# Variants of an antibody Fv against a sulfur carrier subunit

The target is the molybdopterin synthase sulfur carrier subunit from *Cyberlindnera fabianii*.

Target sequence: MVSVRYYGPSADFTTKTEEKLTSIKTISALVQHFETEYSVNFADYVRNNCGICVNLEYIDLNEDSEMTLSEEDEVAIIPPVSSG

Starting antibody Fv, heavy (H:) and light (L:) chains, each numbered sequentially: VH: EVKLEESGGGLVQPGGSMKLSCVASGITLKFYVISWVRQSPEKGLEWVAEIAMGLLKYATHYAASVKGRFTISRDDSKSSVYLQMNNLRPEDTGIYYCTTDGWDYDLKDYWGQGTSLTVSS VL: DIVLTQSPASLAVSLGQRATISCRASESVELYGYNYMNWFQQRPGQPPKLLIYAASRLESGVPARFSGSGSGTDFSLNIHPMEEDDTAMYFCQQFYKTPLTFGGGTKLEIK

Modelled complex:
């Protein structure tokens, strides 16, 4: 399972601090999961305002969208301290 | 039991320097954005400075009124945050609170009891 | 800077009745449906305590008689029923952008 940890406002969007997901194999699939399971607003918040870390390393969503997620990978959703 | 304990306040003359400390217990400080907020009768609550955790690259931000004079720093191995205050002015007088902003859903915002700073001749 | 204007500055409410405190932001503090607005209570001699975050979400351990509402620029804190321990200063606070700013406060007391 891939673990996703939600920081700051992202935890408020999901009402969770963490989630364990099966069948999520790429970063793009993860973002699509946010859209379908929570909202388009949350998915767009993640795309446009949040950093994404995989095993404590930042990824670039535009370049790494097809990055493969392995079982036991830890993903963190990192909002900015402020929106601006 | 989570505790934030501020220290280092006191009486200082204008132009002087002071260093505040905030020691956290009962939490793992490296997961928190830490801020200093001050309070005075004249200005109410005023955000002073913040320092982010490692996931946010330890970014710092300062209120315009203190930028260039104050420096926030952290030492997560000592569970501590510091505020170095130089070239102090009477308008810096107030109670200084150390606060946390937990980025985990089950982490609360915590506030210390405050330490008093008086900048006066 | 985002200016937060609280009203009223002072409010006296009978025990058991409803207290309502308003906060207006000089610009929107809403992004993708998330409102970057908090409410704090400060009892005499104590530090501020978070009551409400994200405009309407109750902080853990805060009684259900506290509630928050509003979006964008207009926000309200509601206390019903008013209890003796609710005598305090109340502050709104935005964290939409730096500098983080607070409202001027509302003194709430029992009538």

Structures and effects on binding alike are computed, not measured: each effect is a call based on how a structure prediction model scored the interface.

## 1. D to E at position H:104, Y to F at position L:32

Incorporating D to E at position H:104 and Y to F at position L:32 was predicted to reduce affinity sharply, so the starting design remained the running best. In that design H:D104, in CDR-H3, formed a salt bridge with the target's R5. L:Y32, in CDR-L1, lay against the target's N41, D44 and Y45 and hydrogen-bonded to N48. The variant's modelled pose was too uncertain to show what replaced these contacts. One likely factor is that F lacks the hydroxyl Y offers to this polar patch, but the two mutations were not separated.

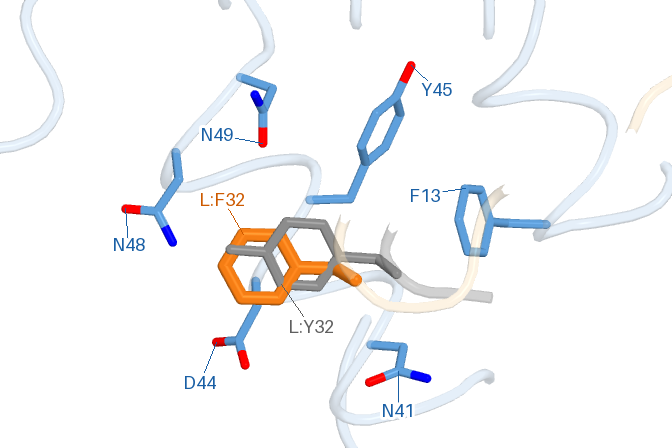
Y to F at position L:32, with the old side chain in gray, the new one in orange and target residues including N41, D44, Y45 and N48 in blue. In every panel, a dashed line is a polar contact in that particular model; the discussion ignores those that don't recur across predictions.

## 2. L to F at position L:31

For the binder carrying L to F at position L:31, association with the target was predicted to be disfavored relative to the running best, which stayed unchanged. L:L31 sits in CDR-L1, where its aliphatic side chain rested against the target's Y45 and S83. No reliable placement was obtained for F31. Both residues are hydrophobic, so the larger, rigid ring may simply have suited this spot less well than leucine.

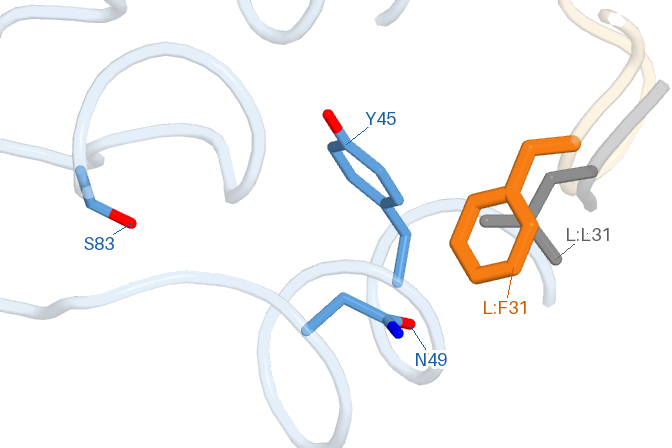
L to F at position L:31, near the target's Y45, N49 and S83.

## 3. R to Q at position L:57

What the R to Q variant at position L:57 did to binding, relative to the running best, was predicted to be essentially nothing, and the mutation was not carried forward. In CDR-L2, the side chain of L:R57 had hydrogen-bonded to the backbone of the target's D12 and lain against that residue. Q57 kept no lasting target contact. Elsewhere, H:M53 came to touch the target's Y7, H:L55 its C53 and H:L56 its V81, while L:Y96 lost its packing against S83. The new hydrophobic contacts may have offset the lost polar one.

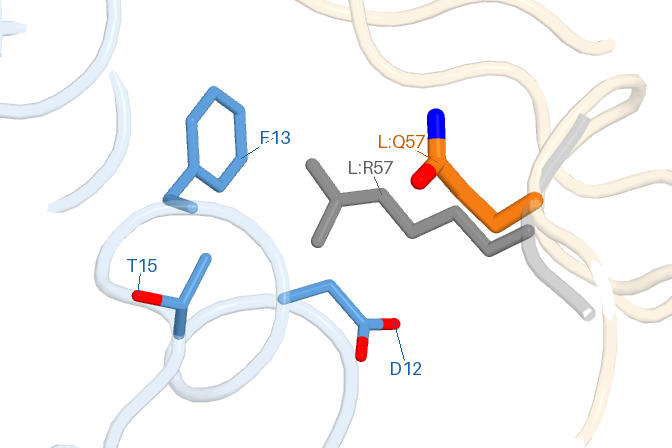
R to Q at position L:57, with the target's D12, F13 and T15.

## 4. Y to F at position L:36, Y to R at position L:96

Incorporating Y to F at position L:36 and Y to R at position L:96 was predicted to reduce affinity, leaving the running best in place. L:Y36, in CDR-L1, had hydrogen-bonded to the target's Y45 and packed against S83. L:Y96, in CDR-L3, had also covered S83 with its ring while its backbone hydrogen-bonded to the same residue. The variant's pose could not be trusted in detail. F cannot replace a hydrogen bond made by the tyrosine hydroxyl, and R has no aromatic ring; either loss might have contributed, and this variant cannot tell them apart.

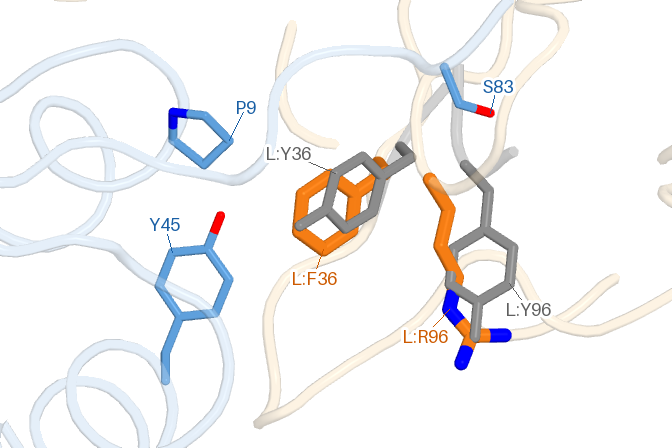
Y to F at position L:36 and Y to R at position L:96, with the target's P9, Y45 and S83.

## 5. L to N at position H:29

For the binder carrying L to N at position H:29, association with the target was predicted to be strongly favored over the running best, and this variant became the new one. Position H:29 is in CDR-H1, yet neither L nor N there held a steady contact with the target. The changes appeared nearby: H:K30 reached the target's L56, and H:F31 settled against Y7 and C53. In exchange, H:L55 left Y7 and I78, and H:W103 left Y7. The residue's own contacts do not explain the gain; an indirect effect on the loop is possible, but not shown.

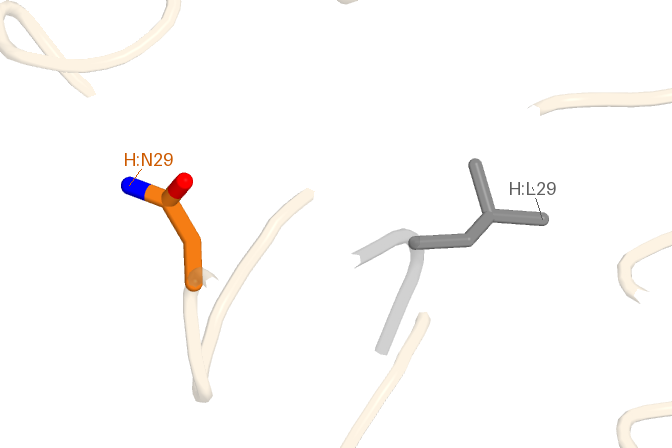
L to N at position H:29, where no target residue is close enough to be drawn.

## 6. L to V at position H:56, Y to V at position L:34, K to Q at position L:97

What the variant with L to V at position H:56, Y to V at position L:34 and K to Q at position L:97 did to binding, relative to the running best, was predicted to be a reduction, and none of the three was kept. In CDR-L1, L:Y34 had used its side chain to hydrogen-bond to the backbone of the target's D12, and had packed against D12 and F13. V34 touched P9 and F13 but could not make that bond, a plausible part of the loss.

In CDR-H2, H:L56 had only grazed the target's Y58, I78 and V81; V56 formed a backbone-to-backbone hydrogen bond with the target's L56. In CDR-L3, position L:97 made only slight contact before and after, first with S83, then with V81. The whole pose also moved: H:K30 gained a salt bridge with E74, while H:F31 lost C53 and L56, and H:V33 lost V81. The three effects cannot be separated here.

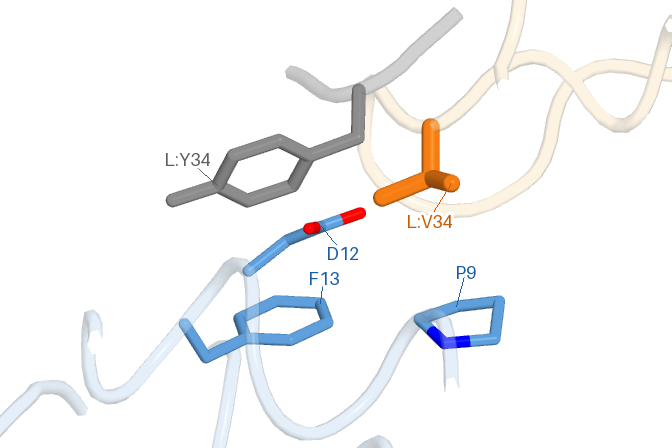
Y to V at position L:34, with the target's P9, D12 and F13.

## 7. Y to W at position L:34

Incorporating Y to W at position L:34 was predicted to reduce affinity sharply, so the running best still carried Y there. W34 kept the packing against the target's D12 and F13 but lost the side-chain hydrogen bond to the backbone of D12. Farther away, H:K57 lost its backbone hydrogen bond to Y58, and H:W103 lost hydrogen bonds to the backbones of P79 and P80. H:D106 gained contact and a hydrogen bond with T17. Aromatic bulk alone was apparently not enough at this CDR-L1 position; the lost polar contact may have mattered.

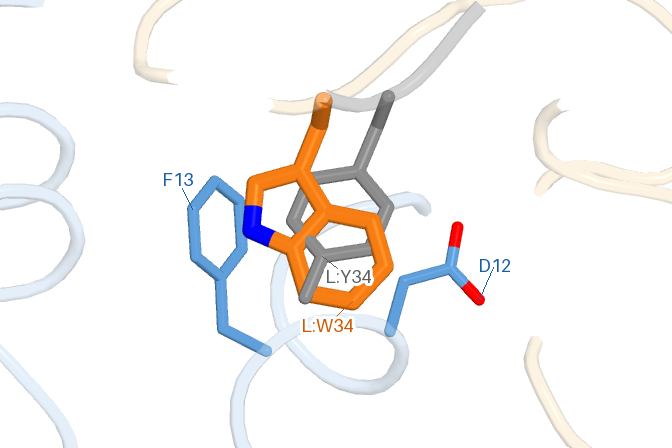
Y to W at position L:34, with the target's D12 and F13.

## 8. L to V at position H:55, Y to F at position L:32

For the binder carrying L to V at position H:55 and Y to F at position L:32, association with the target was predicted to be strongly disfavored relative to the running best, which did not change. H:L55, in CDR-H2, had packed against the target's L56. L:Y32 had nestled among F13, N41, D44 and Y45. The variant's contacts could not be placed reliably. As in the first variant, the missing hydroxyl at L:32 is a reasonable suspect, though the shorter side chain at H:55 may have played a part.

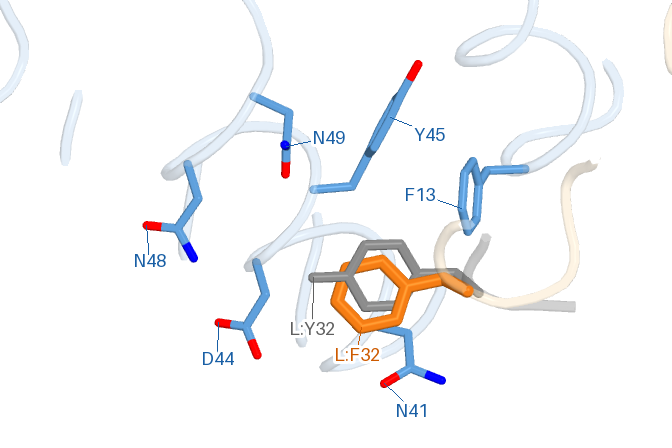
Y to F at position L:32, with target residues including F13, N41, D44 and Y45.

## 9. Y to V at position L:32

What the Y to V variant at position L:32 did to binding, relative to the running best, was predicted to be a large reduction, and Y was retained. This mutation stood alone, so the predicted loss belongs to position L:32 itself. V removes both the ring that had lain against the target's F13, N41, D44 and Y45 and the hydroxyl. The modelled pose was again unreliable, but a small, purely aliphatic side chain seems a poor substitute in this mixed aromatic and polar setting.

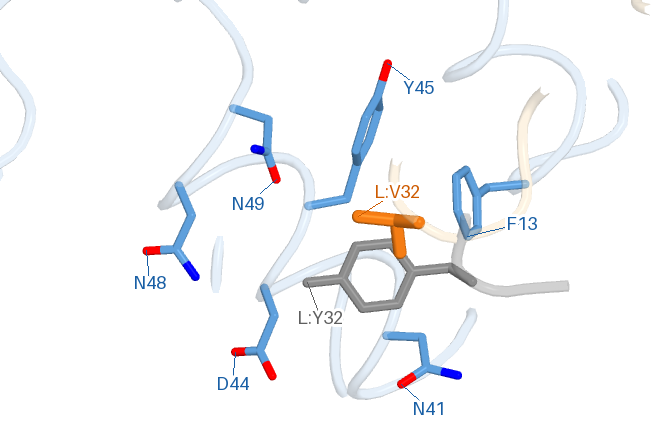
Y to V at position L:32, with target residues including F13, N41, D44 and Y45.

## 10. L to I at position H:56

Incorporating L to I at position H:56 was predicted to reduce affinity, and the running best kept L. The original CDR-H2 side chain had made only light contact with the target's Y58, I78 and V81. With I56, the pose shifted and a backbone-to-backbone hydrogen bond formed with the target's L56. H:K30 gained a salt bridge with E74, and H:L55 met Y58, but H:F31 lost C53 and L56, and H:V33 lost V81. The new polar contacts perhaps did not repay the lost hydrophobic ones.

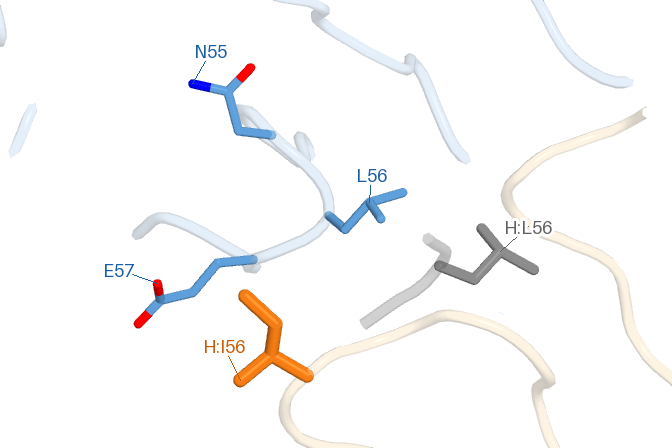
L to I at position H:56, with the target's N55, L56 and E57.

## 11. L to Y at position H:56, D to W at position H:101

For the binder carrying L to Y at position H:56 and D to W at position H:101, association with the target was predicted to be favored over the running best, and both mutations were carried forward. In CDR-H2, Y56 packed against the target's I78 and V81, and its side chain hydrogen-bonded to the backbone of P79. In CDR-H3, D101 had made no steady contact, whereas W101 covered V81. H:W103 gained Y7 and G8 but gave up I78 and its bond to P79. Large aromatic side chains plausibly suit this hydrophobic strand and loop, though the mutations' shares are unknown.

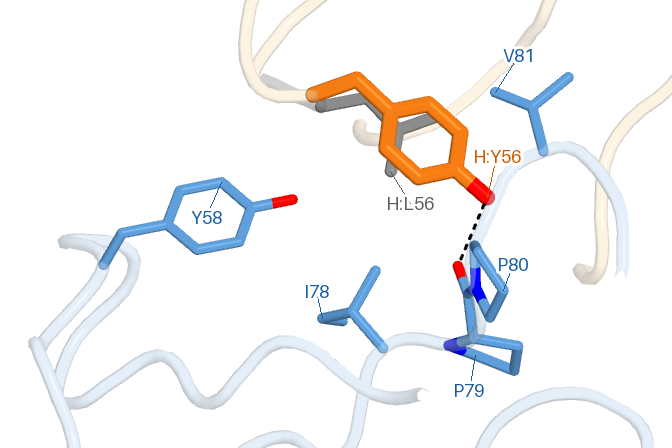
L to Y at position H:56, with the target's Y58, I78, P79, P80 and V81.

## 12. G to F at position H:102, Y to R at position H:105, E to Q at position L:59

What the variant with G to F at position H:102, Y to R at position H:105 and E to Q at position L:59 did to binding, relative to the running best, was predicted to be an improvement, and it became the new running best. In CDR-H3, position H:102 had no steady target contact before or after, while R105 kept Y105's packing against the target's T17. Position L:59, in CDR-L2, also stayed out of contact.

Elsewhere, H:F31 moved onto P79 and away from C53 and Y58, and H:L55 gained packing and a backbone hydrogen bond with Y58. The direct contacts do not account for the gain. The added positive charge and the removed negative one may have suited a target rich in acidic residues, but no single mutation can be credited.

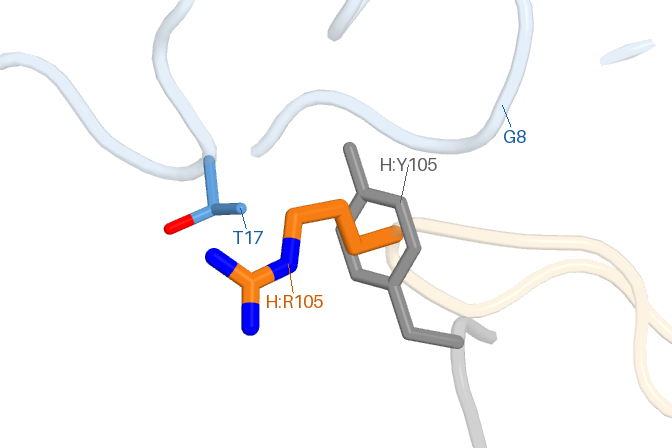
Y to R at position H:105, with the target's G8 and T17.

## 13. V to R at position H:33, Y to L at position H:56

Incorporating V to R at position H:33 and Y to L at position H:56 was predicted to reduce affinity sharply, so the running best held. H:V33, in CDR-H1, had packed against the target's V81. H:Y56 had covered I78 and V81 and hydrogen-bonded to the backbone of P79. The second mutation restored the starting residue at H:56. The variant's pose was not dependable, but a charged R facing a hydrophobic V81 is a likely liability, alongside the loss of Y56.

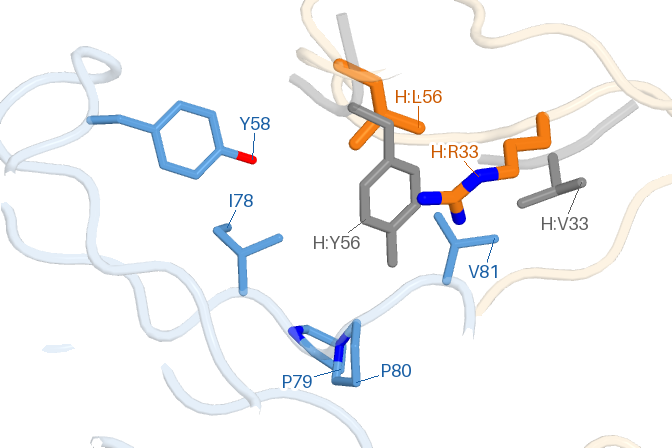
V to R at position H:33 and Y to L at position H:56, with target residues including I78, P79 and V81.

## 14. Y to E at position L:96, T to V at position L:98

For the binder carrying Y to E at position L:96 and T to V at position L:98, association with the target was predicted to be strongly disfavored relative to the running best, which was left as it stood. Both positions are in CDR-L3. L:Y96 had packed against the target's S83 and G84 and formed backbone-to-backbone hydrogen bonds with both; E96 kept only the one with G84. Position L:98 merely brushed S82 in either form. L:L31 lost its packing against S83, L:Y36 its hydrogen bond there, and H:L55 its contact with Y58. Losing the aromatic surface at L:96 probably hurt, though T98V was not tested alone.

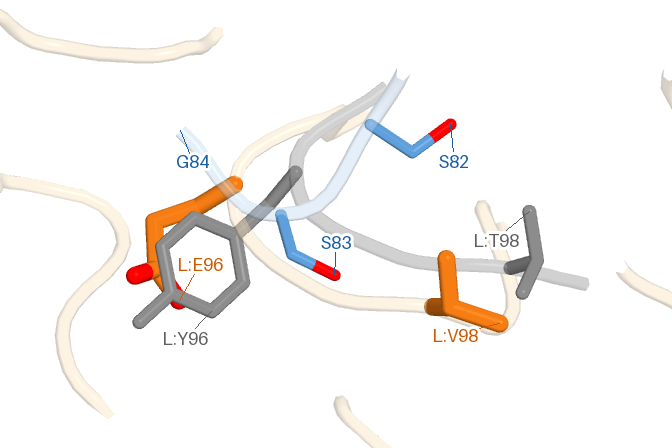
Y to E at position L:96 and T to V at position L:98, with the target's S82, S83 and G84.

## 15. Y to L at position L:96

What the Y to L variant at position L:96 did to binding, relative to the running best, was predicted to be a reduction, and Y stayed. L96 retained backbone hydrogen bonds with the target's S83 but lost the one with G84, along with the ring's packing against both residues. L:L31 and L:Y36 again lost their contacts with S83. Here the mutation was alone, and hydrophobicity without an aromatic ring appeared insufficient.

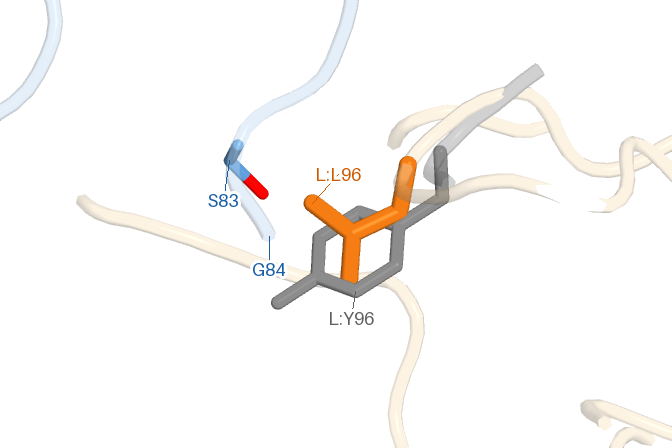
Y to L at position L:96, with the target's S83 and G84.

## 16. L to Q at position H:55, Y to H at position H:56, Y to G at position L:34

Incorporating L to Q at position H:55, Y to H at position H:56 and Y to G at position L:34 was predicted to reduce affinity sharply, and none of the three was adopted. H:L55 had packed against the target's C53 and Y58, with a backbone hydrogen bond to Y58. H:Y56 had covered I78 and V81 and bonded to the backbone of P79, while L:Y34 had rested on P9. The new contacts could not be modelled with confidence. All three mutations cut hydrophobic surface, a plausible shared cause, but their shares remain unknown.

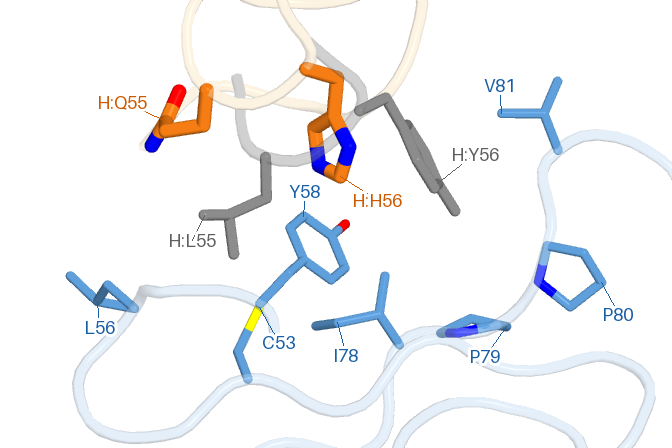
L to Q at position H:55 and Y to H at position H:56, with target residues including C53, Y58, I78, P79 and V81.

## The final design

The overall best was the twelfth variant, predicted to bind far better than the starting design. It carries N29, Y56, W101, F102 and R105 in the heavy chain and Q59 in the light chain.

Final sequence: VH: EVKLEESGGGLVQPGGSMKLSCVASGITNKFYVISWVRQSPEKGLEWVAEIAMGLYKYATHYAASVKGRFTISRDDSKSSVYLQMNNLRPEDTGIYYCTTWFWDRDLKDYWGQGTSLTVSS VL: DIVLTQSPASLAVSLGQRATISCRASESVELYGYNYMNWFQQRPGQPPKLLIYAASRLQSGVPARFSGSGSGTDFSLNIHPMEEDDTAMYFCQQFYKTPLTFGGGTKLEIK

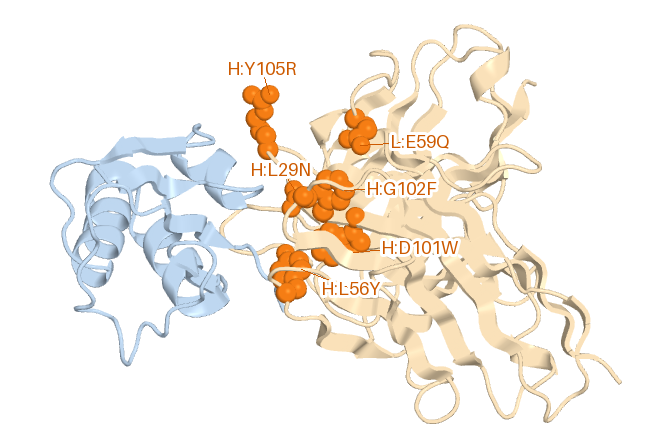
The whole final complex, with the target in pale blue, the binder in pale orange and the side chains that differ from the start as orange spheres.

## What this target wants from a binder

The predictions favor a light chain that keeps its tyrosines. At L:32, Y suits the patch formed by the target's N41, D44 and Y45; V alone was predicted to be much worse, and F fared badly in both combinations that included it. At L:96, an aromatic side chain over S83 and G84 is favored: L alone scored worse, as did combinations containing R or E. At L:34, Y is preferred to W, and variants including V or G also fell short. L:L31 is favored over F beside S83, while L:R57 appeared replaceable by Q.

On the heavy chain, the predictions favor hydrophobic and aromatic side chains against the target's I78, P79 and V81. Y at H:56 arrived together with W at H:101, so the credit is shared, but I alone at H:56 was predicted to be worse than the original L. Keeping V at H:33 and L at H:55 looks prudent, though their replacements were tested only in combinations. N at H:29 had the clearest predicted benefit of any single mutation, without a contact to explain it.

What to avoid, on this evidence, is trimming the tyrosines at L:32, L:34 and L:96, or putting charge or extra polarity where the binder meets the hydrophobic strand and loop.